Biochemist: The target is a bacterial adenylyl-sulfate kinase: MLDNMNKHQGFTVFITGLSGSGKSTLANNLALGLSGNRNRKVTLLDGDIVRKHLSQELGFSKEHRNVNVERVGFVASEITKHGGIAICALIAPYASSRNNNREHISRYGGYVEVYNATPIDVCENRDSKGLYAKARQGIIERFTGVNDPYEQPESPEIVIDTTHLSPDDAVHEVLTYLKQEGYID

The starting minibinder is: MFNIDPDNISKEEALKVLEEFDKFFEEWKKGEDVPLIPPDKKNPEEARELAEKLLKILFYLADLFGNQ

Computed backbone of the complex, before any changes:
Amino acid sequence: MLDNMNKHQGFTVFITGLSGSGKSTLANNLALGLSGNRNRKVTLLDGDIVRKHLSQELGFSKEHRNVNVERVGFVASEITKHGGIAICALIAPYASSRNNNREHISRYGGYVEVYNATPIDVCENRDSKGLYAKARQGIIERFTGVNDPYEQPESPEIVIDTTHLSPDDAVHEVLTYLKQEGYID
Amino acid sequence: MFNIDPDNISKEEALKVLEEFDKFFEEWKKGEDVPLIPPDKKNPEEARELAEKLLKILFYLADLFGNQ
Repeated sequence: MLDNMNKHQGFTVFITGLSGSGKSTLANNLALGLSGNRNRKVTLLDGDIVRKHLSQELGFSKEHRNVNVERVGFVASEITKHGGIAICALIAPYASSRNNNREHISRYGGYVEVYNATPIDVCENRDSKGLYAKARQGIIERFTGVNDPYEQPESPEIVIDTTHLSPDDAVHEVLTYLKQEGYID
Repeated sequence: MFNIDPDNISKEEALKVLEEFDKFFEEWKKGEDVPLIPPDKKNPEEARELAEKLLKILFYLADLFGNQ
């Protein structure tokens, strides 16, 4: 009874996965689906803006990548704490920063980890921006999945593989989960 | 706190905002309940607006460092 406010509780959808796994497409489509039909205020935190300069730099250290993931997590936690929806789309390659974000955000509201598990060979074959080719040639250093590690999530709430799953079907799976868990109507 | 227009912010102002942000961020990492959003601005729209300003500043700084 006193928990009726839980139906309006803030939550974070944290989408992690390799470059080319479909994170930004899923995040943008999810934001549209949540904003337009459900009158919820959504903030999109897409790491692709930060990463657009990766090819102009030698790459980010593990420490720099973790700090950036955790800074986004802090902002997402504040959105969540105040009843908003945060959608984060980041490679976020290390389990420690993802687990830290899960722990902190869960204190204030919902935390839904979406693992875009599209296999690297599929991501690399798609390579629409040529980033994997540049990484294989040594032009890009510290590229996650090629010359830096990606630590797979152990217990994501949702696993998405875009090899054969359309963008619309991927959004549907996430929205279905959010409805089943009571985050949205 | 962050009463800055991210669309008209200098590099120096943005670095000061990041410095202030990072003070809260370091306490948050320790597990402290850090009120980044002022206590008297608790509705989701105000929280979203502040978050968007902060994100614009963080991305602006990332863009500047990426061009160095």

Structural biologist: Every structure and outcome here is a computed prediction, with nothing measured in a lab.

Biochemist: What does K29->R/P39->E/L55->A do to the binder?

Structural biologist: It is predicted to boost binding and becomes the parent. In helix 1, K29 only grazes the target, while the longer arginine forms a salt bridge with target E70. Loop position 39 makes no lasting contact either way, and A55 in helix 2 largely gives up leucine's packing against target L45 and V75. The bridge may help, but its effect isn't isolated.

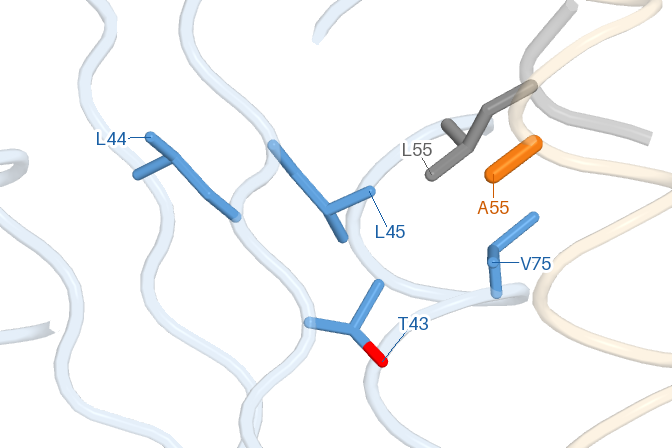
L55->A near target L45 and V75, with the old side chain gray, the new one orange and target residues blue. Each close-up shows one of several predicted models, with close polar atoms joined by dashes; the text goes by what most predictions agree on, which may be fewer bonds.

Biochemist: How about F25->L/R29->T, both in helix 1?

Structural biologist: Binding is predicted to diminish, so the parent stays. Leucine keeps target E70, R71 and F74 but loses V67, threonine cannot form the E70 salt bridge, and the pose shifts. Either loss could matter.

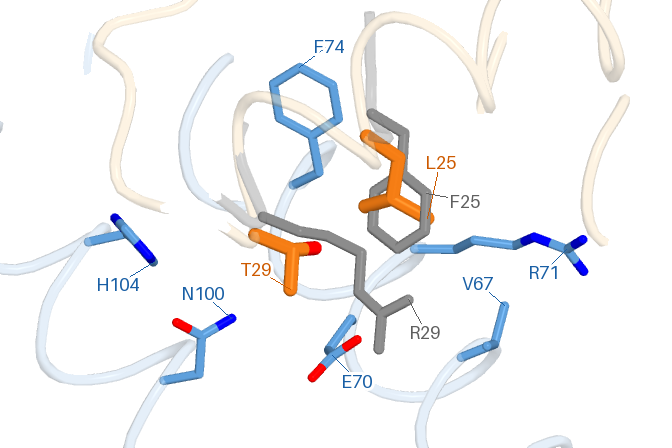
F25->L/R29->T with target V67, E70, R71 and F74.

Biochemist: And F25->L/F59->P?

Structural biologist: This pair is predicted to diminish binding and is dropped. L25 now loses both target V67 and F74. In helix 2, P59 keeps target V50 but loses L45, and proline may also distort the helix.

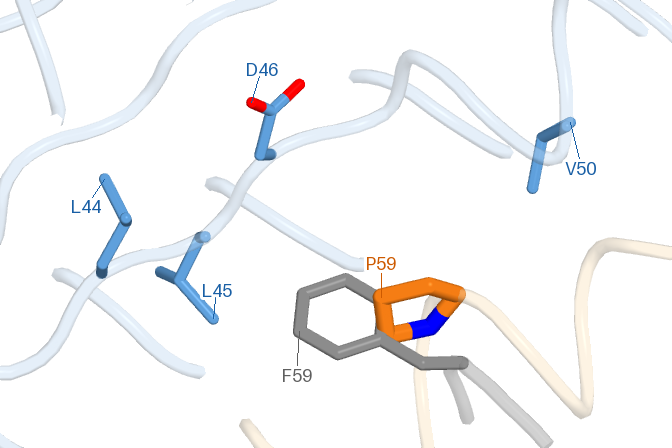
F59->P with target L45 and V50.

Biochemist: What happens with W28->S/G66->Y?

Structural biologist: The mutant is predicted to diminish binding, leaving the parent in place. The broad W28 ring in helix 1 covers target G73, F74 and H104, whereas serine touches only F74. Y66 in the tail gains packing around target V50 and H53, apparently too little to compensate.

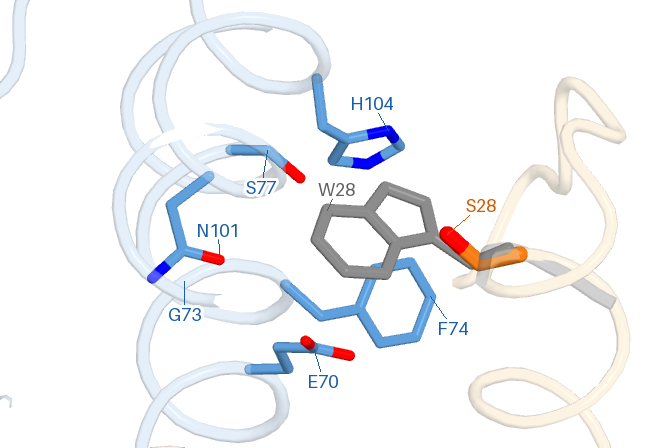
W28->S with target G73, F74 and H104.

Biochemist: What about R29->L/D33->N/L36->F/I37->T?

Structural biologist: It is predicted to diminish binding sharply and is discarded. In the parent, R29 pairs with target E70, while in the loop D33 pairs with target K81, L36 rests on F74 and E78, and I37 on E78. The mutant removes both charges, but with no reliable pose, the cause stays unclear.

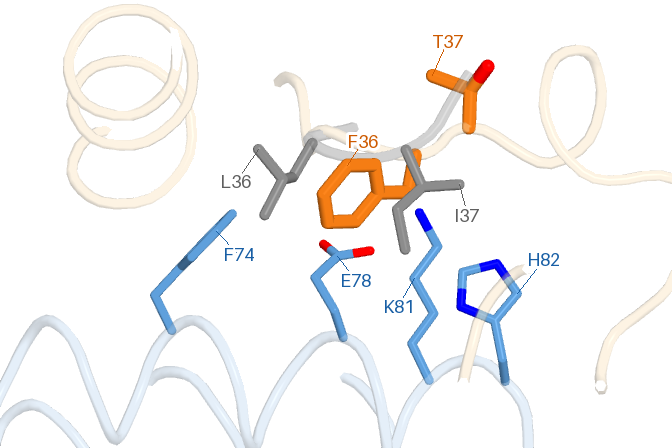
L36->F/I37->T with target F74, E78, K81 and H82.

Biochemist: How does D22->F/Y60->R fare?

Structural biologist: It is predicted to boost binding and takes over as parent. In helix 1, position 22 trades a salt bridge with target R71 for packing against it, as aromatic rings often do with arginine. R60 in helix 2 just brushes target H53, where tyrosine had no stable contact. The pose shifts, bringing binder F21 onto target L54, so broader nonpolar packing may explain the gain.

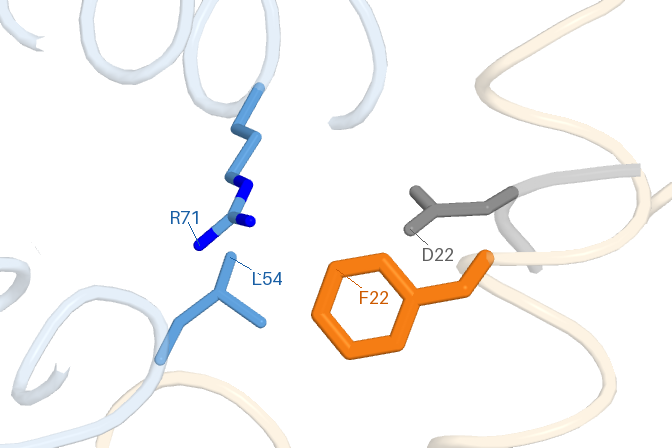
D22->F with target L54 and R71.

Biochemist: And F59->L/A62->G in helix 2?

Structural biologist: Binding is predicted to get a boost, and both changes carry forward. Leucine keeps target L45 and V50 but loses I49, and glycine gives up alanine's packing on target H53. Both retain backbone hydrogen bonds to H53. These contacts don't explain the improvement.

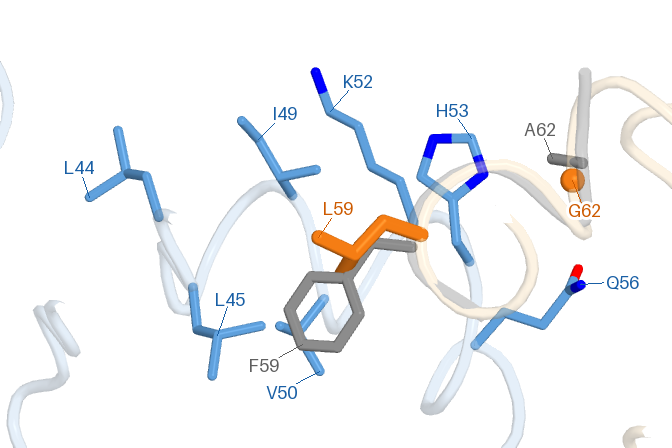
F59->L/A62->G with target L45, I49, V50 and H53.

Biochemist: What comes of F24->K/E27->L/P35->S/L61->R?

Structural biologist: The set is predicted to boost binding and becomes the parent. In helix 1, K24 still lies against target F74, and position 27 still makes no lasting contact. Unlike proline, S35 in the loop hydrogen-bonds to target E78. In helix 2, R61 keeps leucine's packing on target H53 and L54, adding Q56, a hydrogen bond to the L54 backbone and a salt bridge with E57. These gains plausibly outweigh its closeness to positively charged target R71 and the hydrogen bonds that binder W28 loses.

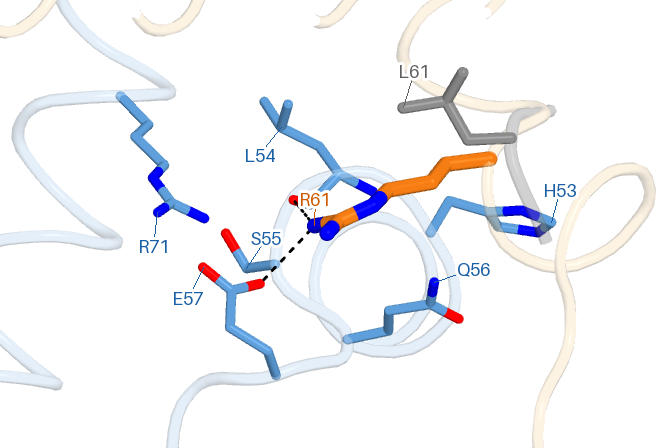
L61->R with target H53, L54, Q56, E57 and R71.

Biochemist: What about adding hydroxyls in helix 1, with F21->Y/F22->Y?

Structural biologist: That is predicted to diminish binding, so the phenylalanines stay. Both rings keep their packing, and Y21 and Y22 hydrogen-bond to the backbones of target R71 and L54, respectively. However, binder R61 loses target L54 and E57, perhaps because Y22 competes for the same site.

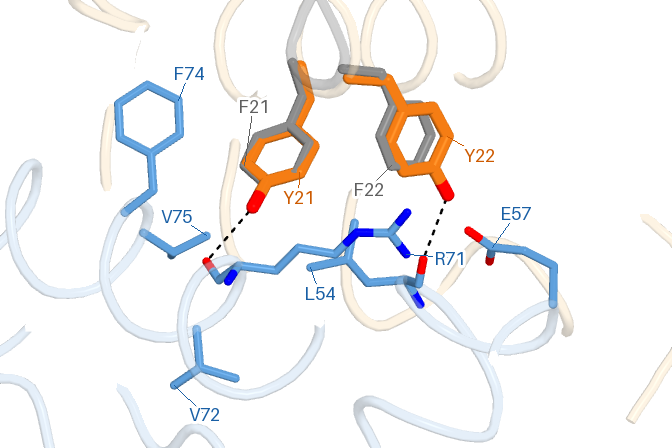
F21->Y/F22->Y with target L54, R71, F74 and V75.

Biochemist: And F21->M/L58->S?

Structural biologist: Binding is predicted to diminish greatly, and the parent stands. F21 spans target L54, R71, F74 and V75, but methionine retains only L54. In helix 2, serine loses L58's packing and backbone hydrogen bond with target L54. Both changes thin out the nonpolar contact.

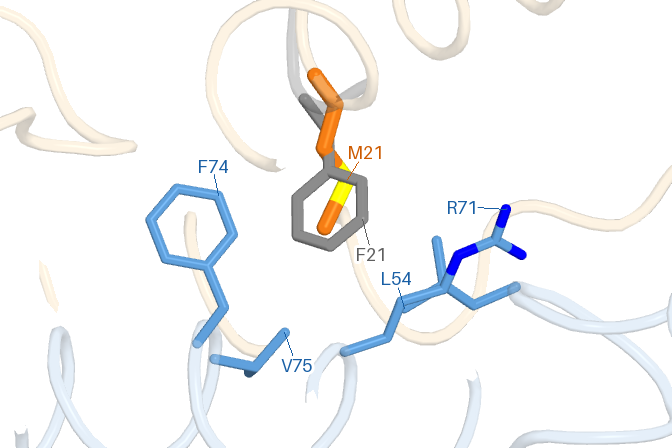
F21->M with target L54, R71, F74 and V75.

Biochemist: How does R48->K/L59->Y do in helix 2?

Structural biologist: It is predicted to diminish binding and isn't kept. Lysine lies against target H82, G83 and G84 just as arginine does. Tyrosine keeps leucine's contacts, adding target I49 and hydrogen bonds to the L44 and D46 backbones. The contacts don't account for the decline, though burying a hydroxyl can be costly.

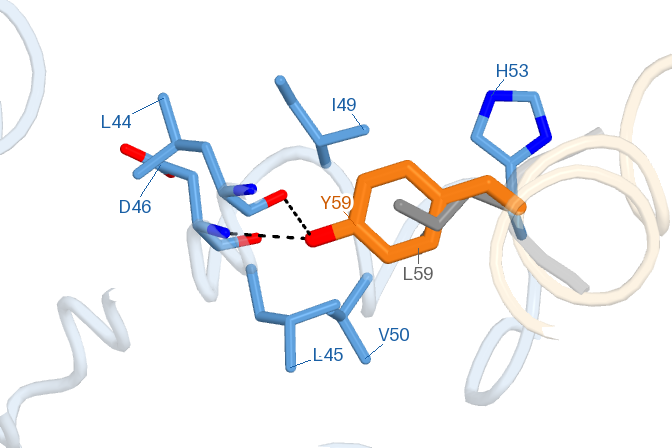
L59->Y with target L44, L45, D46, I49 and V50.

Biochemist: What does W28->Y/V34->P/G62->I give?

Structural biologist: It is predicted to diminish binding, so nothing carries over. Y28 loses target G73 but hydrogen-bonds to N101 and H104. In the loop, P34 settles on target F74, which valine only skims. I62 loses glycine's backbone hydrogen bond to target H53, and binder L58 loses its bond to L54, suggesting that bulk at 62 disturbs this backbone pairing.

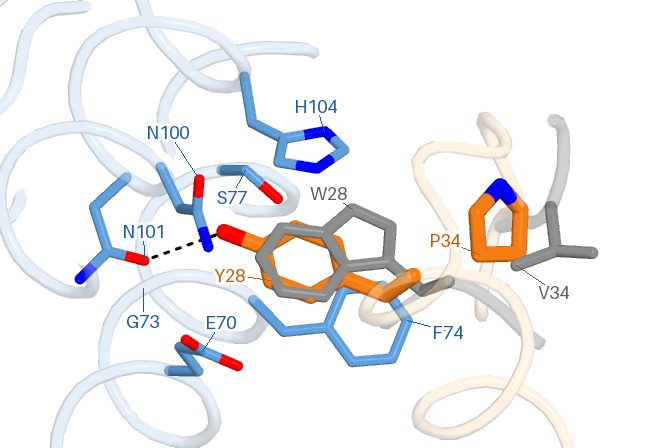
W28->Y/V34->P with target G73, F74, N101 and H104.

Biochemist: And W28->Y/S35->T?

Structural biologist: This mutant is predicted to diminish binding severely and is set aside. The binder takes a different pose, without W28's packing around target F74 or S35's hydrogen bond to E78. Y28 stays in contact in the previous mutant, so tyrosine alone may not explain this.

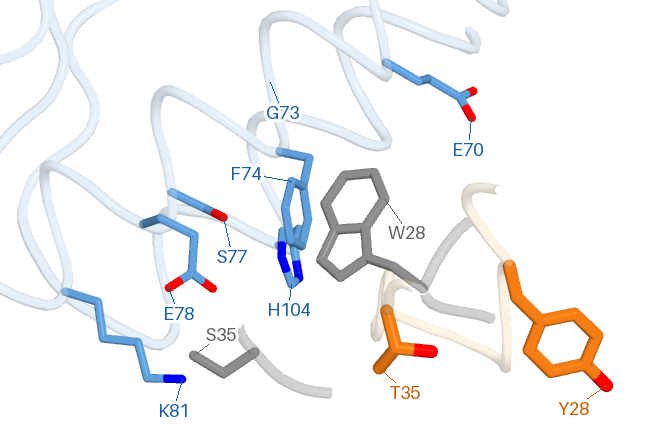
W28->Y/S35->T with target F74, E78 and H104.

Biochemist: What about L58->F/L59->K?

Structural biologist: Binding is predicted to diminish, and both leucines remain. F58 lies against target H53 and L54 but loses the backbone hydrogen bond. K59 leaves target L45 and V50, a nonpolar patch that probably suits a charge poorly. The pose shifts, and binder S35 loses target E78.

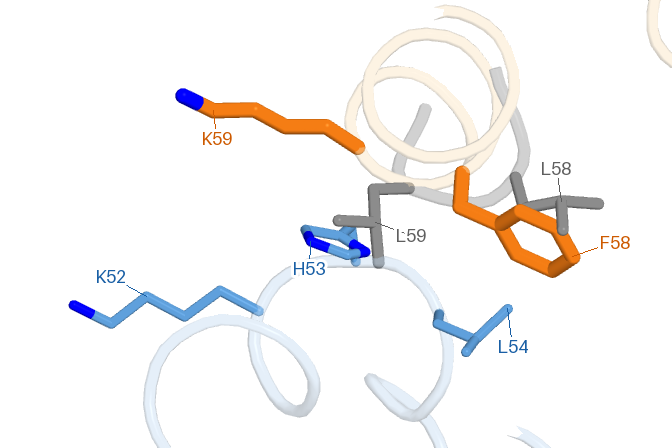
L58->F/L59->K with target K52, H53 and L54, the old binder overlaid on the new pose.

Biochemist: How about F21->L/F25->Y?

Structural biologist: It is predicted to diminish binding substantially and is dropped. The parent's two rings together cover target L54, V67, E70, R71, F74 and V75. Shrinking one and adding a hydroxyl to the other may spoil that fit, but there is no trustworthy pose to check.

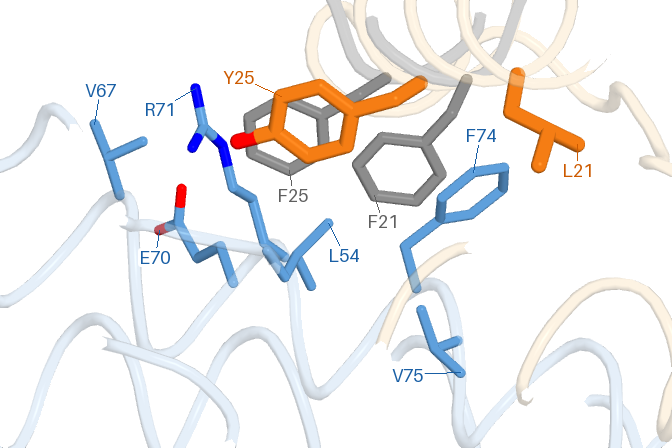
F21->L/F25->Y with target L54, V67, R71, F74 and V75.

Biochemist: And S35->D/L58->S?

Structural biologist: The pair is predicted to diminish binding markedly, so the parent holds. Aspartate gains a salt bridge with target K81 but replaces serine's hydrogen bond to E78 with a nearby like charge. S58 again loses target L54. Both mutants containing it fall steeply, which implicates it without isolating it.

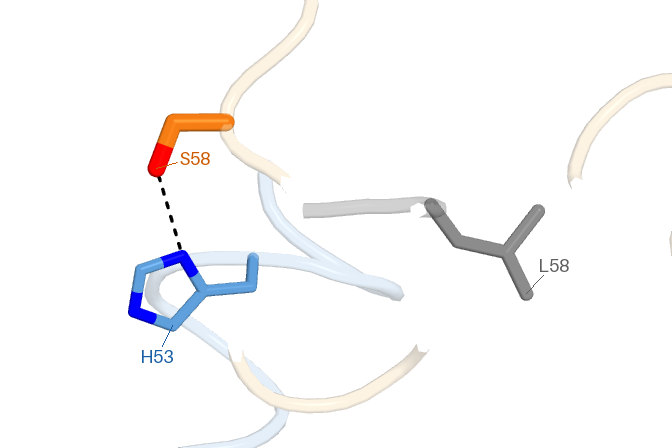
L58->S with target H53, the old binder overlaid on the new pose.

Biochemist: Which design comes out best?

Structural biologist: The one combining K29->R/P39->E/L55->A, D22->F/Y60->R, F59->L/A62->G and F24->K/E27->L/P35->S/L61->R. It has a confidently modelled interface and is predicted to bind far better than the start.

Its sequence is: MFNIDPDNISKEEALKVLEEFFKKFELWRKGEDVSLIPEDKKNPEEARELAEKLAKILLRRGDLFGNQ

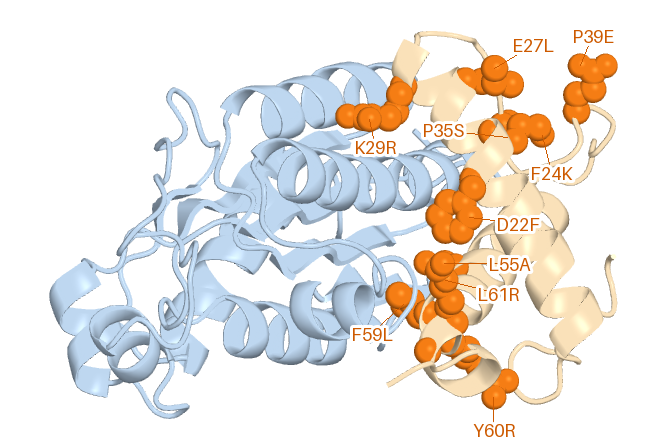
The whole final complex, with the target pale blue, the binder pale orange and side chains that differ from the start as orange spheres.

Biochemist: What does this target want from a binder?

Structural biologist: The predictions favor an aromatic face on binder helix 1: phenylalanines at 21, 22 and 25 and tryptophan at 28, covering target L54, R71, F74, V75 and H104. In helix 2, they favor leucine at 58 against target L54, leucine at 59 against L45 and V50, and glycine at 62, with backbone hydrogen bonds to target H53 and L54. Around that core, binder R29 pairs with target E63 and E70, R61 with E57, and S35 with E78, while binder L36 rests on F74.

They disfavor smaller side chains or tyrosine at the aromatic positions, serine or phenylalanine at 58, proline, lysine or tyrosine at 59, bulk at 62, and threonine or aspartate at 35. Every mutant combines changes, so these single-position preferences are inferences.